# Nanobody substitutions against a bacterial peptide methionine sulfoxide reductase

Target, peptide methionine sulfoxide reductase: MEWLTALNTYPHGYSEAWFDGRRYGVTRHRHVQGRAETFYAERLGGQDVISCNVYHTHVPLLKPCEMSAEKVIDFLIRSRPITTA

Starting nanobody, numbered sequentially like the target: QVQLVESGGGLVQAGGSLRLSCAASGNIGSIKGMGWYRQTPGSQRELVATIFSSRRNLAGNTNYVDSVKGRFTISGDNAKNTVYLQMSSLKPEDTAVYYCNLFQYDKVTGENGEYWGQGTQVTVSS

This is the structural model for those sequences.
């Protein structure tokens, strides 16, 4: 599924990304013993937030935090992680 | 390194309240998030609540597992590098060891760091 592939392009921990020409601070945090992770992004110098939990069940489940799933998926698919390699 | 010390656990009757505290000390970089997780014997550690830093403050976006929404509140005190979990309307199923977690980023080295506390027992009797 396209959003899961996009999520997996992000490194674990803190990173930054471009979305709609704006810079976002991104935190991808995997729980130590859980089959779950949290994805959080915020526009640097702005007021936009992306927040969800992802549960890695047999069928991966995306649960947004007080926003639509469409907003989170749109960010995942269209954002571009900034790599420093 | 960073050390996390939890406090505030204990034995409480169902319907009661507890406030957990977790203080971070040591070589603290840029804190990006703190949270509370819990674990019962024989189960995986589960998310309870997280708070993400916004503009260098632990007052940004919060995230809760569904089973605690409306009963638990996570908050932070940036001046003390401390996160709190206010637990109310406690149920026997909330009985667990509660662990504090801290995630930070060192912009000078480019390194991410994740730290865990030793845990504090919460026991809710019926």
């Amino acid at each position: 599924m396209e959003w899961l592939t996009a999520l997996n392009t992000y490194p674990h921990g803190y990173s930054e990304a471009w979305f709609d020409g704006r810079r976002y601070g991104v935190t991808r945090h995997r729980h130590v013993q859980g089959r779950a992770e949290t994805f959080y992004a915020e526009r640097l110098g702005g007021q936009d937030v992306i927040s969800c939990n992802v549960y890695h069940t047999h069928v991966p489940l995306l649960k947004p935090c007080e926003m639509s799933a469409e907003k989170v998926i749109d960010f995942l698919i269209r954002s571009r992680p900034i790599t420093t390699a | 390194q960073v050390q996390l010390v939890e406090s505030g656990g204990g034995l409480v009757q169902a319907g009661g309240s507890l406030r957990l505290s977790c203080a971070a000390s040591g070589n603290i970089g840029s804190i990006k998030g703190m949270g509370w997780y819990r674990q019962t014997p024989g189960s995986q550690r589960e998310l309870v609540a997280t708070i993400f830093s916004s503009r260098r403050n632990l007052a940004g976006n919060t995230n809760y597992v569904d089973s605690v929404k409306g009963r638990f509140t996570i908050s932070g005190d940036n001046a003390k590098n401390t996160v709190y979990l206010q637990m109310s309307s406690l149920k026997p199923e909330d009985t667990a060891v509660y662990y504090c977690n801290l995630f930070q980023y060192d912009k000078v080295t480019g390194e991410n760091g994740e730290y865990w506390g030793q845990g504090t027992q919460v026991t809710v009797s019926s």

All structures and binding effects here are computed predictions rather than laboratory measurements.

## The CDR loops and the target's strands

Is any binding benefit predicted from changing the binder's F to W at position 52, S to W at 53 and Y to A at 105? None; the set is a liability against the starting design, our first reference. In CDR2, F52 rests against target T27, T38 and Y40, with S53 at the fringe, while Y105 in CDR3 lies against target Y14. The variant cannot be placed reliably. The tryptophans may crowd the strands, and alanine has no ring to offer Y14.

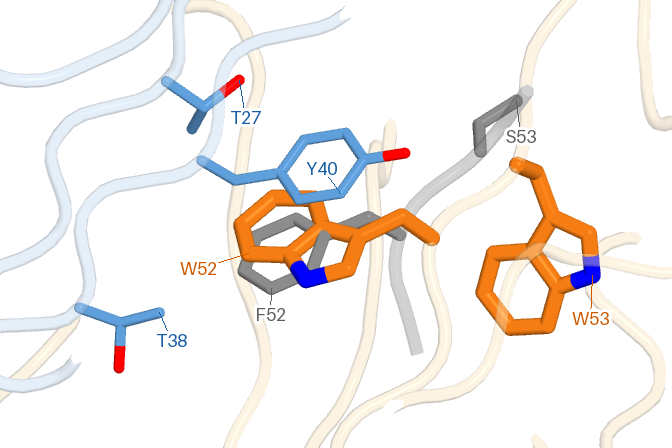
F to W at position 52 and S to W at 53 near target T27, T38 and Y40, with old side chains gray, new ones orange and target residues blue. Throughout, dashed lines are the polar contacts of just the one model drawn; a bond that most other predictions lack is treated as absent in the text.

Might S to K at position 54 with Y to G at 105 be expected to bind more poorly? Yes, poorer binding is expected. Binder S54 only grazes target Y40 and E42, and no dependable model shows lysine pairing with that glutamate. Glycine removes the side chain that meets target Y14, a plausible cost.

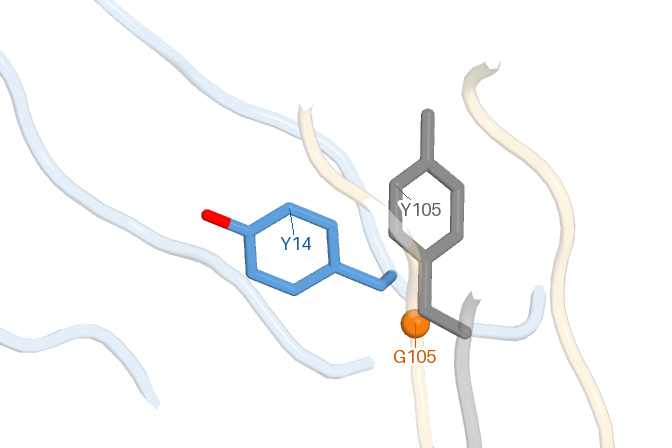
Y to G at position 105 beside target Y14.

Say we engineer F to Y at position 52 and E to I at 114: gain, loss or no real change in predicted binding? Loss. E114, in CDR3, packs against target H29 and hydrogen bonds to it, which an isoleucine side chain cannot do. Tyrosine also adds a hydroxyl to the ring at 52. With the variant's placement uncertain, either could be responsible.

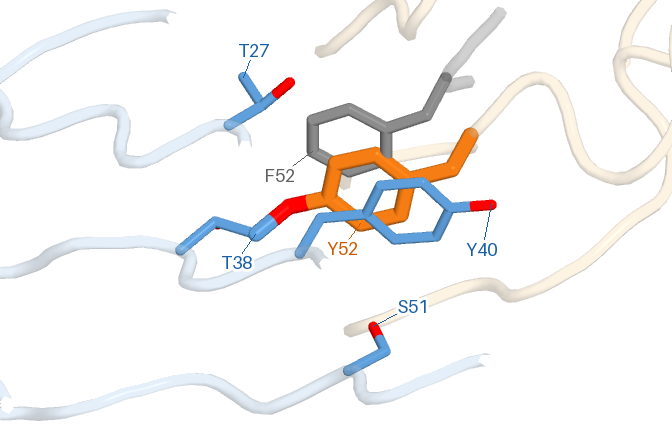
F to Y at position 52 near target T27, T38, Y40 and S51.

Is predicted binding lost with K to R at position 32 and N to H at 101? No, it is roughly preserved, although the modelled complex is doubtful. K32 in CDR1 leans on target Y14, and arginine is similarly long and positive. N101 in CDR3 hardly reaches target H29, so it may have little to lose. The reference stays.

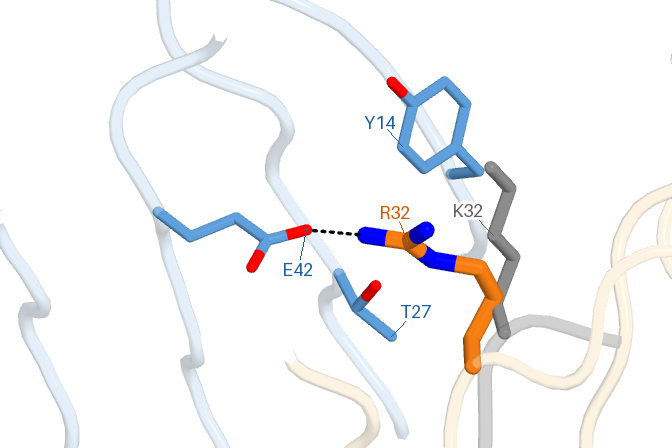
K to R at position 32 near target Y14, T27 and E42.

Could G to Q at position 33 with R to S at 56 give a tighter modelled hold? Yes, a much tighter one, and this becomes the reference. Binder G33 has no lasting contact, whereas glutamine reaches from CDR1 to pack against target T38 and hydrogen bond with it. Framework L47 also gains contacts with target A36 and Y55, though N63 loses its bond to target N53. Position 56 holds no steady contact before or after. An amide meeting a threonine is the likelier explanation, but neither substitution is tested alone.

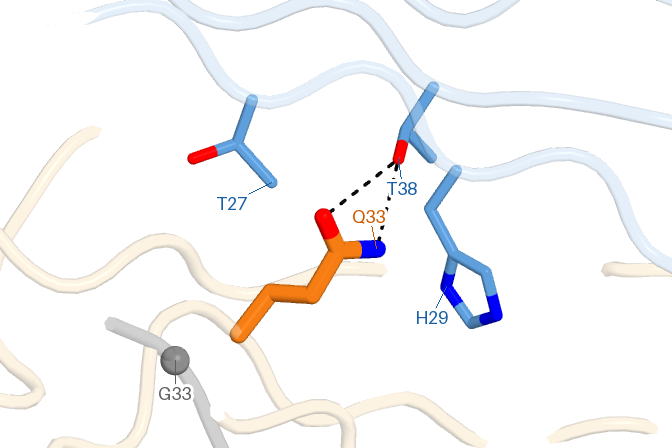
G to Q at position 33 near target T27, H29 and T38.

True or false: N to Q at position 101 with F to Q at 103 strengthens predicted binding. False; it gets weaker. The binder's F103 ring spans target H12, G13, T27 and H29, and glutamine keeps only G13. Binder Q101 now packs against H29, but the nanobody shifts and its Q33 loses target T38. This patch seems to suit a broad, nonpolar ring.

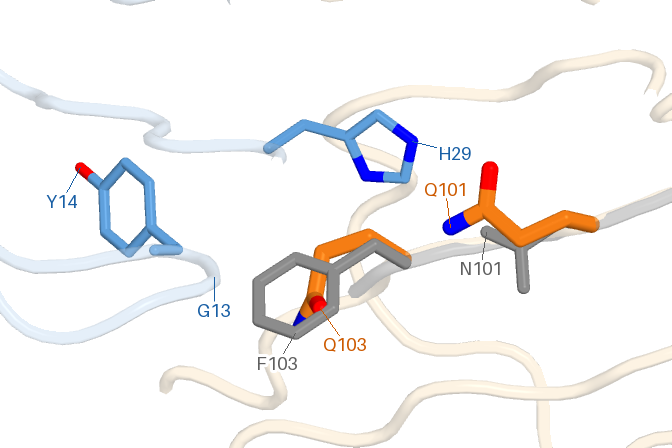
F to Q at position 103 and N to Q at 101 near target G13, Y14 and H29, with the old binder laid onto the new pose.

## Around target Y40, E42 and H29

Is any benefit expected from F to I at position 52, K to P at 107 and E to D at 114? None; together they are a serious liability. In the reference, F52 covers target T38, Y40, S51 and C65, and E114 bonds to target H29. Both replacements are smaller. K107 has no stable contact, but proline could constrain CDR3. No trustworthy structure emerges to separate these effects.

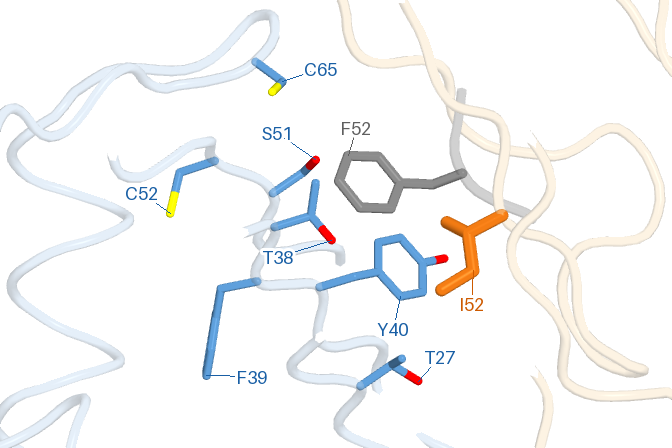
F to I at position 52 near target T38, Y40, S51 and C65.

Might R to T at position 55, Y to H at 105 and E to L at 114 be expected to bind more poorly? Yes, far more poorly, with no clear binding arrangement. The substitutions disturb the bond from R55 in CDR2 to the backbone of target G46, the ring against target Y14 and the bond to target H29. Leucine, like isoleucine earlier, gives that histidine no polar partner.

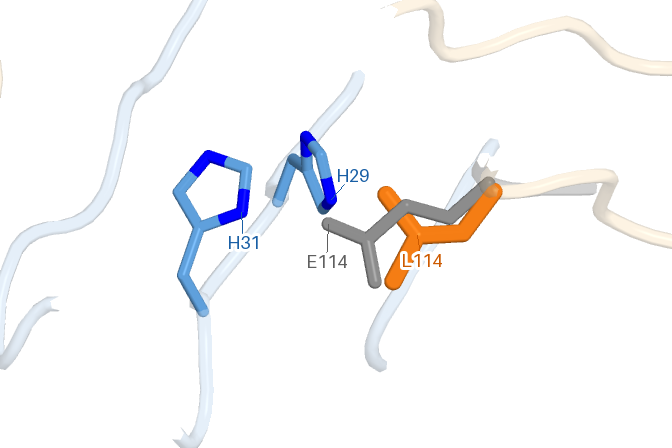
E to L at position 114 near target H29 and H31, with the variant laid onto the earlier design's pose.

Say we introduce R to P at position 55 and K to P at 107: what happens to predicted binding? It falls. Binder P55 gives up the bond to target G46 and merely brushes E42, while P107 makes no steady contact. Binder L58 picks up target Q47 and V49, but binder K32, Q33 and L47 all lose packing. The prolines may be reshaping their loops.

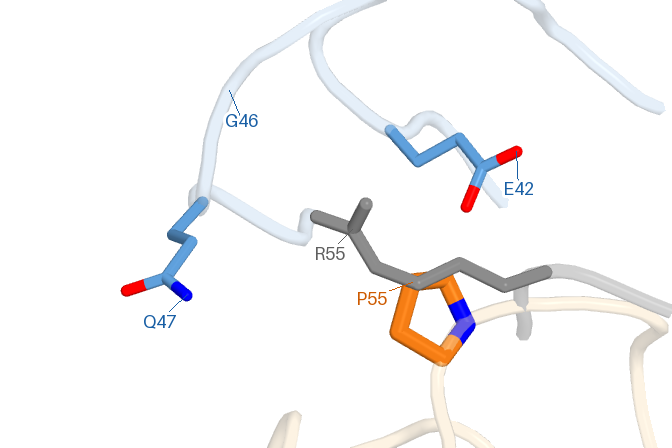
R to P at position 55 near target E42, G46 and Q47.

Is modelled binding lost with R to A at position 55, F to T at 103 and N to W at 112? Yes, it declines sharply, and the variant's position is unresolved. In CDR3, N112 sits against target G13 and hydrogen bonds to the backbone of Y14, a close approach that may not admit tryptophan. Threonine probably covers less than F103 does, and alanine cannot reach target G46 as arginine does.

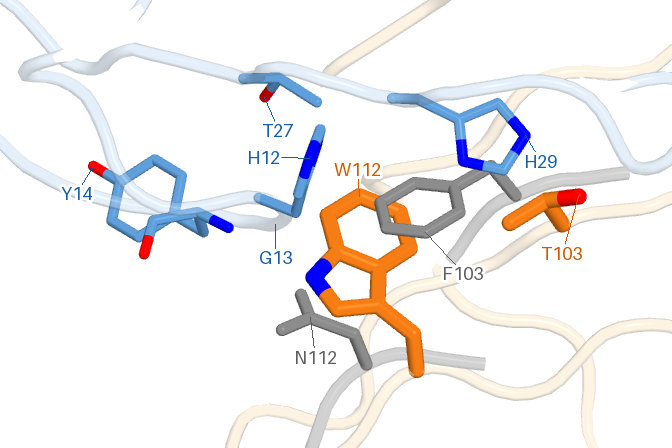
N to W at position 112 and F to T at 103 near target H12, G13, Y14, T27 and H29.

Could R to I at position 55, F to W at 103 and Y to F at 105 tighten the predicted hold? No, it becomes much looser. Binder W103 gains a hydrogen bond to target H29 but loses H12, F105 still meets target Y14, and I55 drops the bond to target G46. The nanobody shifts, and its K32 leaves Y14 and T27. These changes do not readily explain so large a loss.

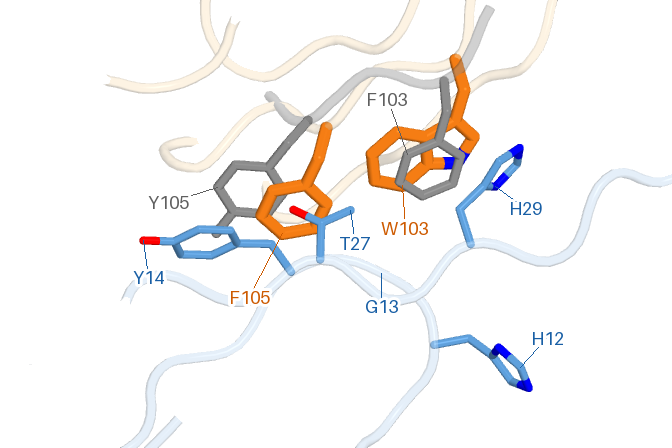
F to W at position 103 and Y to F at 105 near target H12, G13, Y14, T27 and H29.

True or false: Q to I at position 33, F to Y at 52 and T to R at 109 strengthen computed binding. False; it weakens. In a shifted arrangement, binder Y52 hydrogen bonds to target E42, while I33 packs against target T27 and Y40 in place of bonding to T38. Position 109 in CDR3 stays uninvolved. The new bond may not repay the loss of the glutamine.

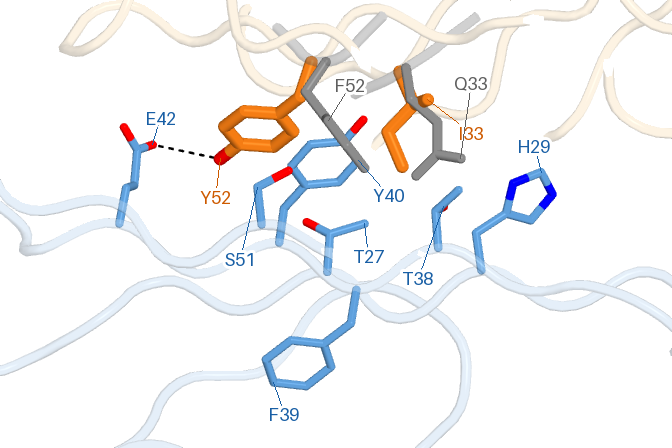
F to Y at position 52 and Q to I at 33 near target T27, T38, Y40 and E42.

Is any benefit predicted from F to I at position 52, R to P at 55 and E to D at 114? Yes, and this is the new reference. The binder shifts so that I52 lies against target T27 and Y40, N57 bonds to Y40, and I31 replaces K32 on target Y14. D114 keeps the bond to target H29, while P55 has no lasting contact.

Each of these substitutions appears in an earlier losing step, both times alongside P107. That proline may have been the burden, or these three may work only together.

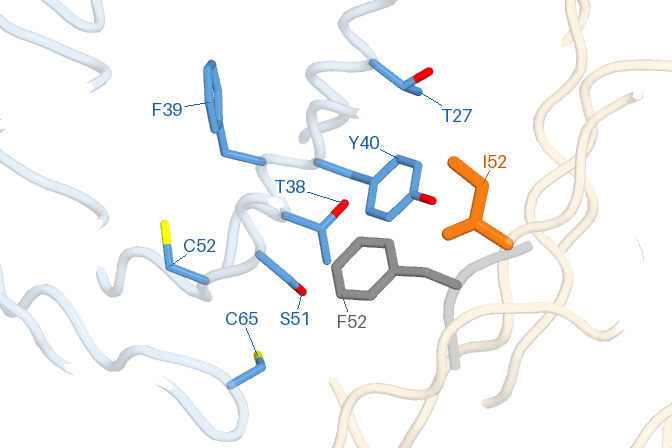
F to I at position 52 near target T27, T38 and Y40.

## The rim and the target Y14 patch

Might G to S at position 29 with G to R at 110 be expected to bind more poorly? No; it should bind better, and it becomes the reference. Neither position, in CDR1 and CDR3 respectively, holds a steady target contact before or after. Binder F103 regains target H12, and D114 keeps its bond to target H29 but loses packing there. Replacing glycines might steady the loops, though the contacts leave the gain largely unexplained.

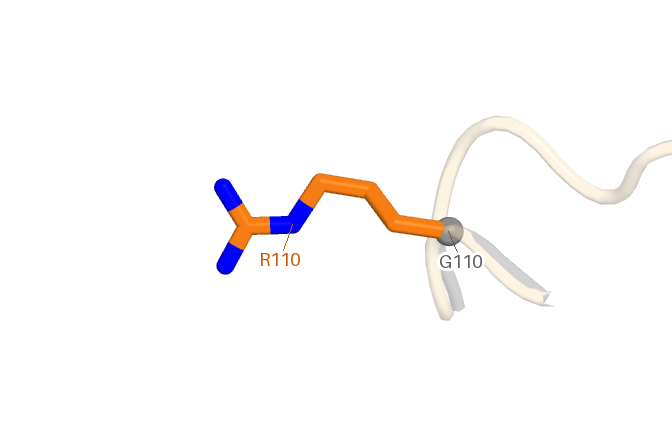
G to R at position 110, with no target residue close enough to be drawn.

Say we make Y to L at position 105 and K to H at 107: gain, loss or no real change in the prediction? A large loss, with no convincing complex. Binder K107 only skims target Y14 and E16, whereas Y105 packs against Y14. Leucine may be a poor substitute for that ring. Every replacement of Y105 so far accompanies a loss, though always with other substitutions.

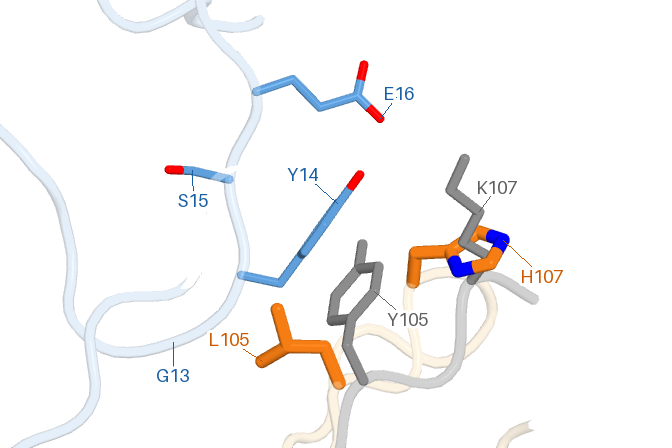
Y to L at position 105 and K to H at 107 near target Y14 and E16, with the variant laid onto the earlier design's pose.

Is predicted binding lost with I to F at position 52, S to L at 53 and D to E at 114? Yes, it declines. Binder F52 keeps target T27 and Y40 and adds E42, E114 still bonds to target H29, and L53 finds no stable partner. However, binder N57 loses its bond to Y40 and L47 leaves target T38. The compact isoleucine may suit this arrangement better, but its effect is not isolated.

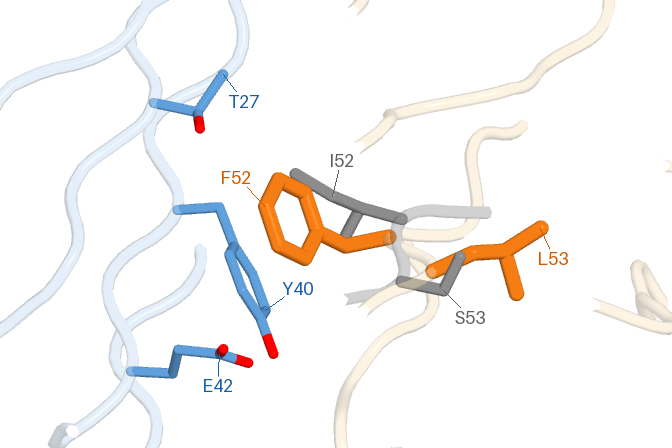
I to F at position 52 and S to L at 53 near target T27, Y40 and E42.

Could I to Q at position 31 with D to S at 114 give a tighter modelled hold? No, a far looser one, and the binder's placement is unclear. I31 in CDR1 presents a nonpolar surface to target Y14, which glutamine would make polar. Serine lacks aspartate's charge and may be too short to bond with target H29.

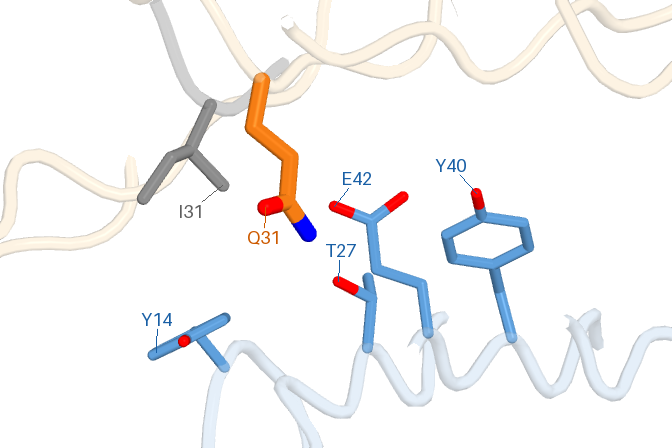
I to Q at position 31 near target Y14, T27, Y40 and E42.

True or false: I to V at position 31, S to H at 54 and F to T at 103 strengthen predicted binding. False; it gets much weaker, with no reliable structure. Valine offers target Y14 less surface, and histidine could disrupt the bond S54 now makes to target E42. Threonine again removes the ring that spans target H12, G13, T27 and H29.

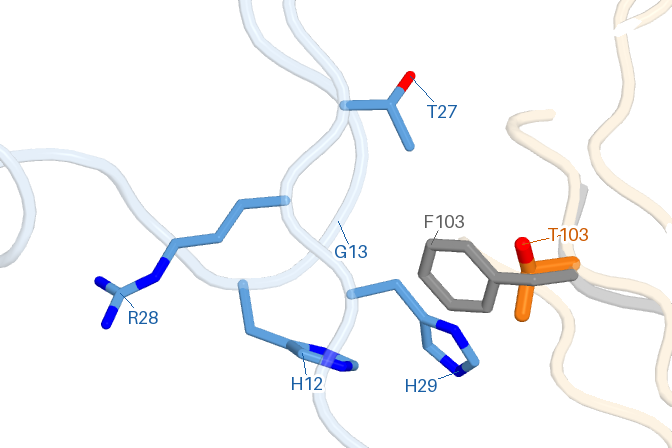
F to T at position 103 near target H12, G13, T27 and H29, with the variant laid onto the earlier design's pose.

Is any benefit expected from S to Y at position 56 and N to T at 101? None; the pair is a major liability. Binder S56 lies lightly along target E42 to G45, and N101 just reaches target H29. Tyrosine might crowd that edge, or branched threonine might disturb the base of CDR3. Without a credible model, the cause remains open.

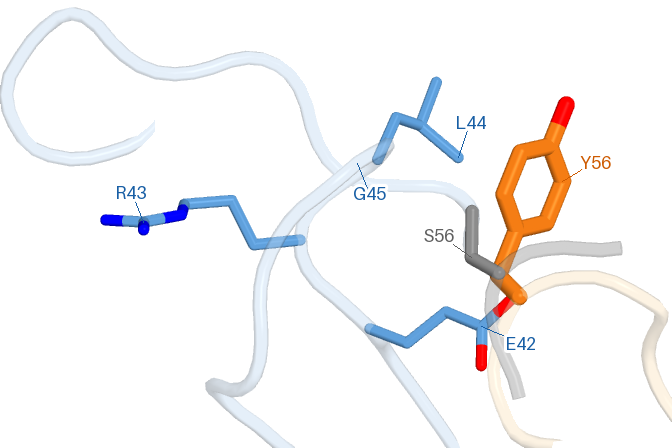
S to Y at position 56 near target E42, R43, L44 and G45.

## What this target wants

The best design is the last reference, predicted to bind far better than the start and modelled with confidence. It carries forward S29, Q33, I52, P55, S56, R110 and D114.

Final sequence: QVQLVESGGGLVQAGGSLRLSCAASGNISSIKQMGWYRQTPGSQRELVATIISSPSNLAGNTNYVDSVKGRFTISGDNAKNTVYLQMSSLKPEDTAVYYCNLFQYDKVTRENGDYWGQGTQVTVSS

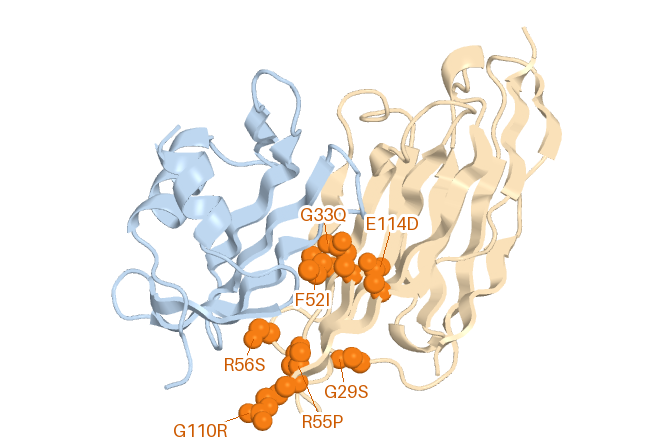
The final complex, with the target pale blue, the binder pale orange and side chains that differ from the start as orange spheres.

The predictions favor nonpolar and aromatic cover around target Y14: binder I31 and Y105 against its ring, and F103 across target H12, G13, T27 and H29. Binder N112 adds a bond to the Y14 backbone.

Along the strands, they favor a compact hydrophobic I52 against target T27 and Y40, with polar partners around it. Binder Q33 bonds to target H29 and T38, S54 to E42, N57 to Y40, and an acid at 114 to H29. The framework contributes too, though no step varies it: binder R45 and W116 meet target H31, L47 covers A36 and T38, N63 bonds to N53, and D66 forms a salt bridge with K63.

The predictions argue against replacing F103 or Y105, removing the acid at 114, placing proline at 107, or adding bulk at 53, 54, 56 or 112. Because every step combines substitutions, these preferences remain inferences, and the same substitution can fare differently in different company.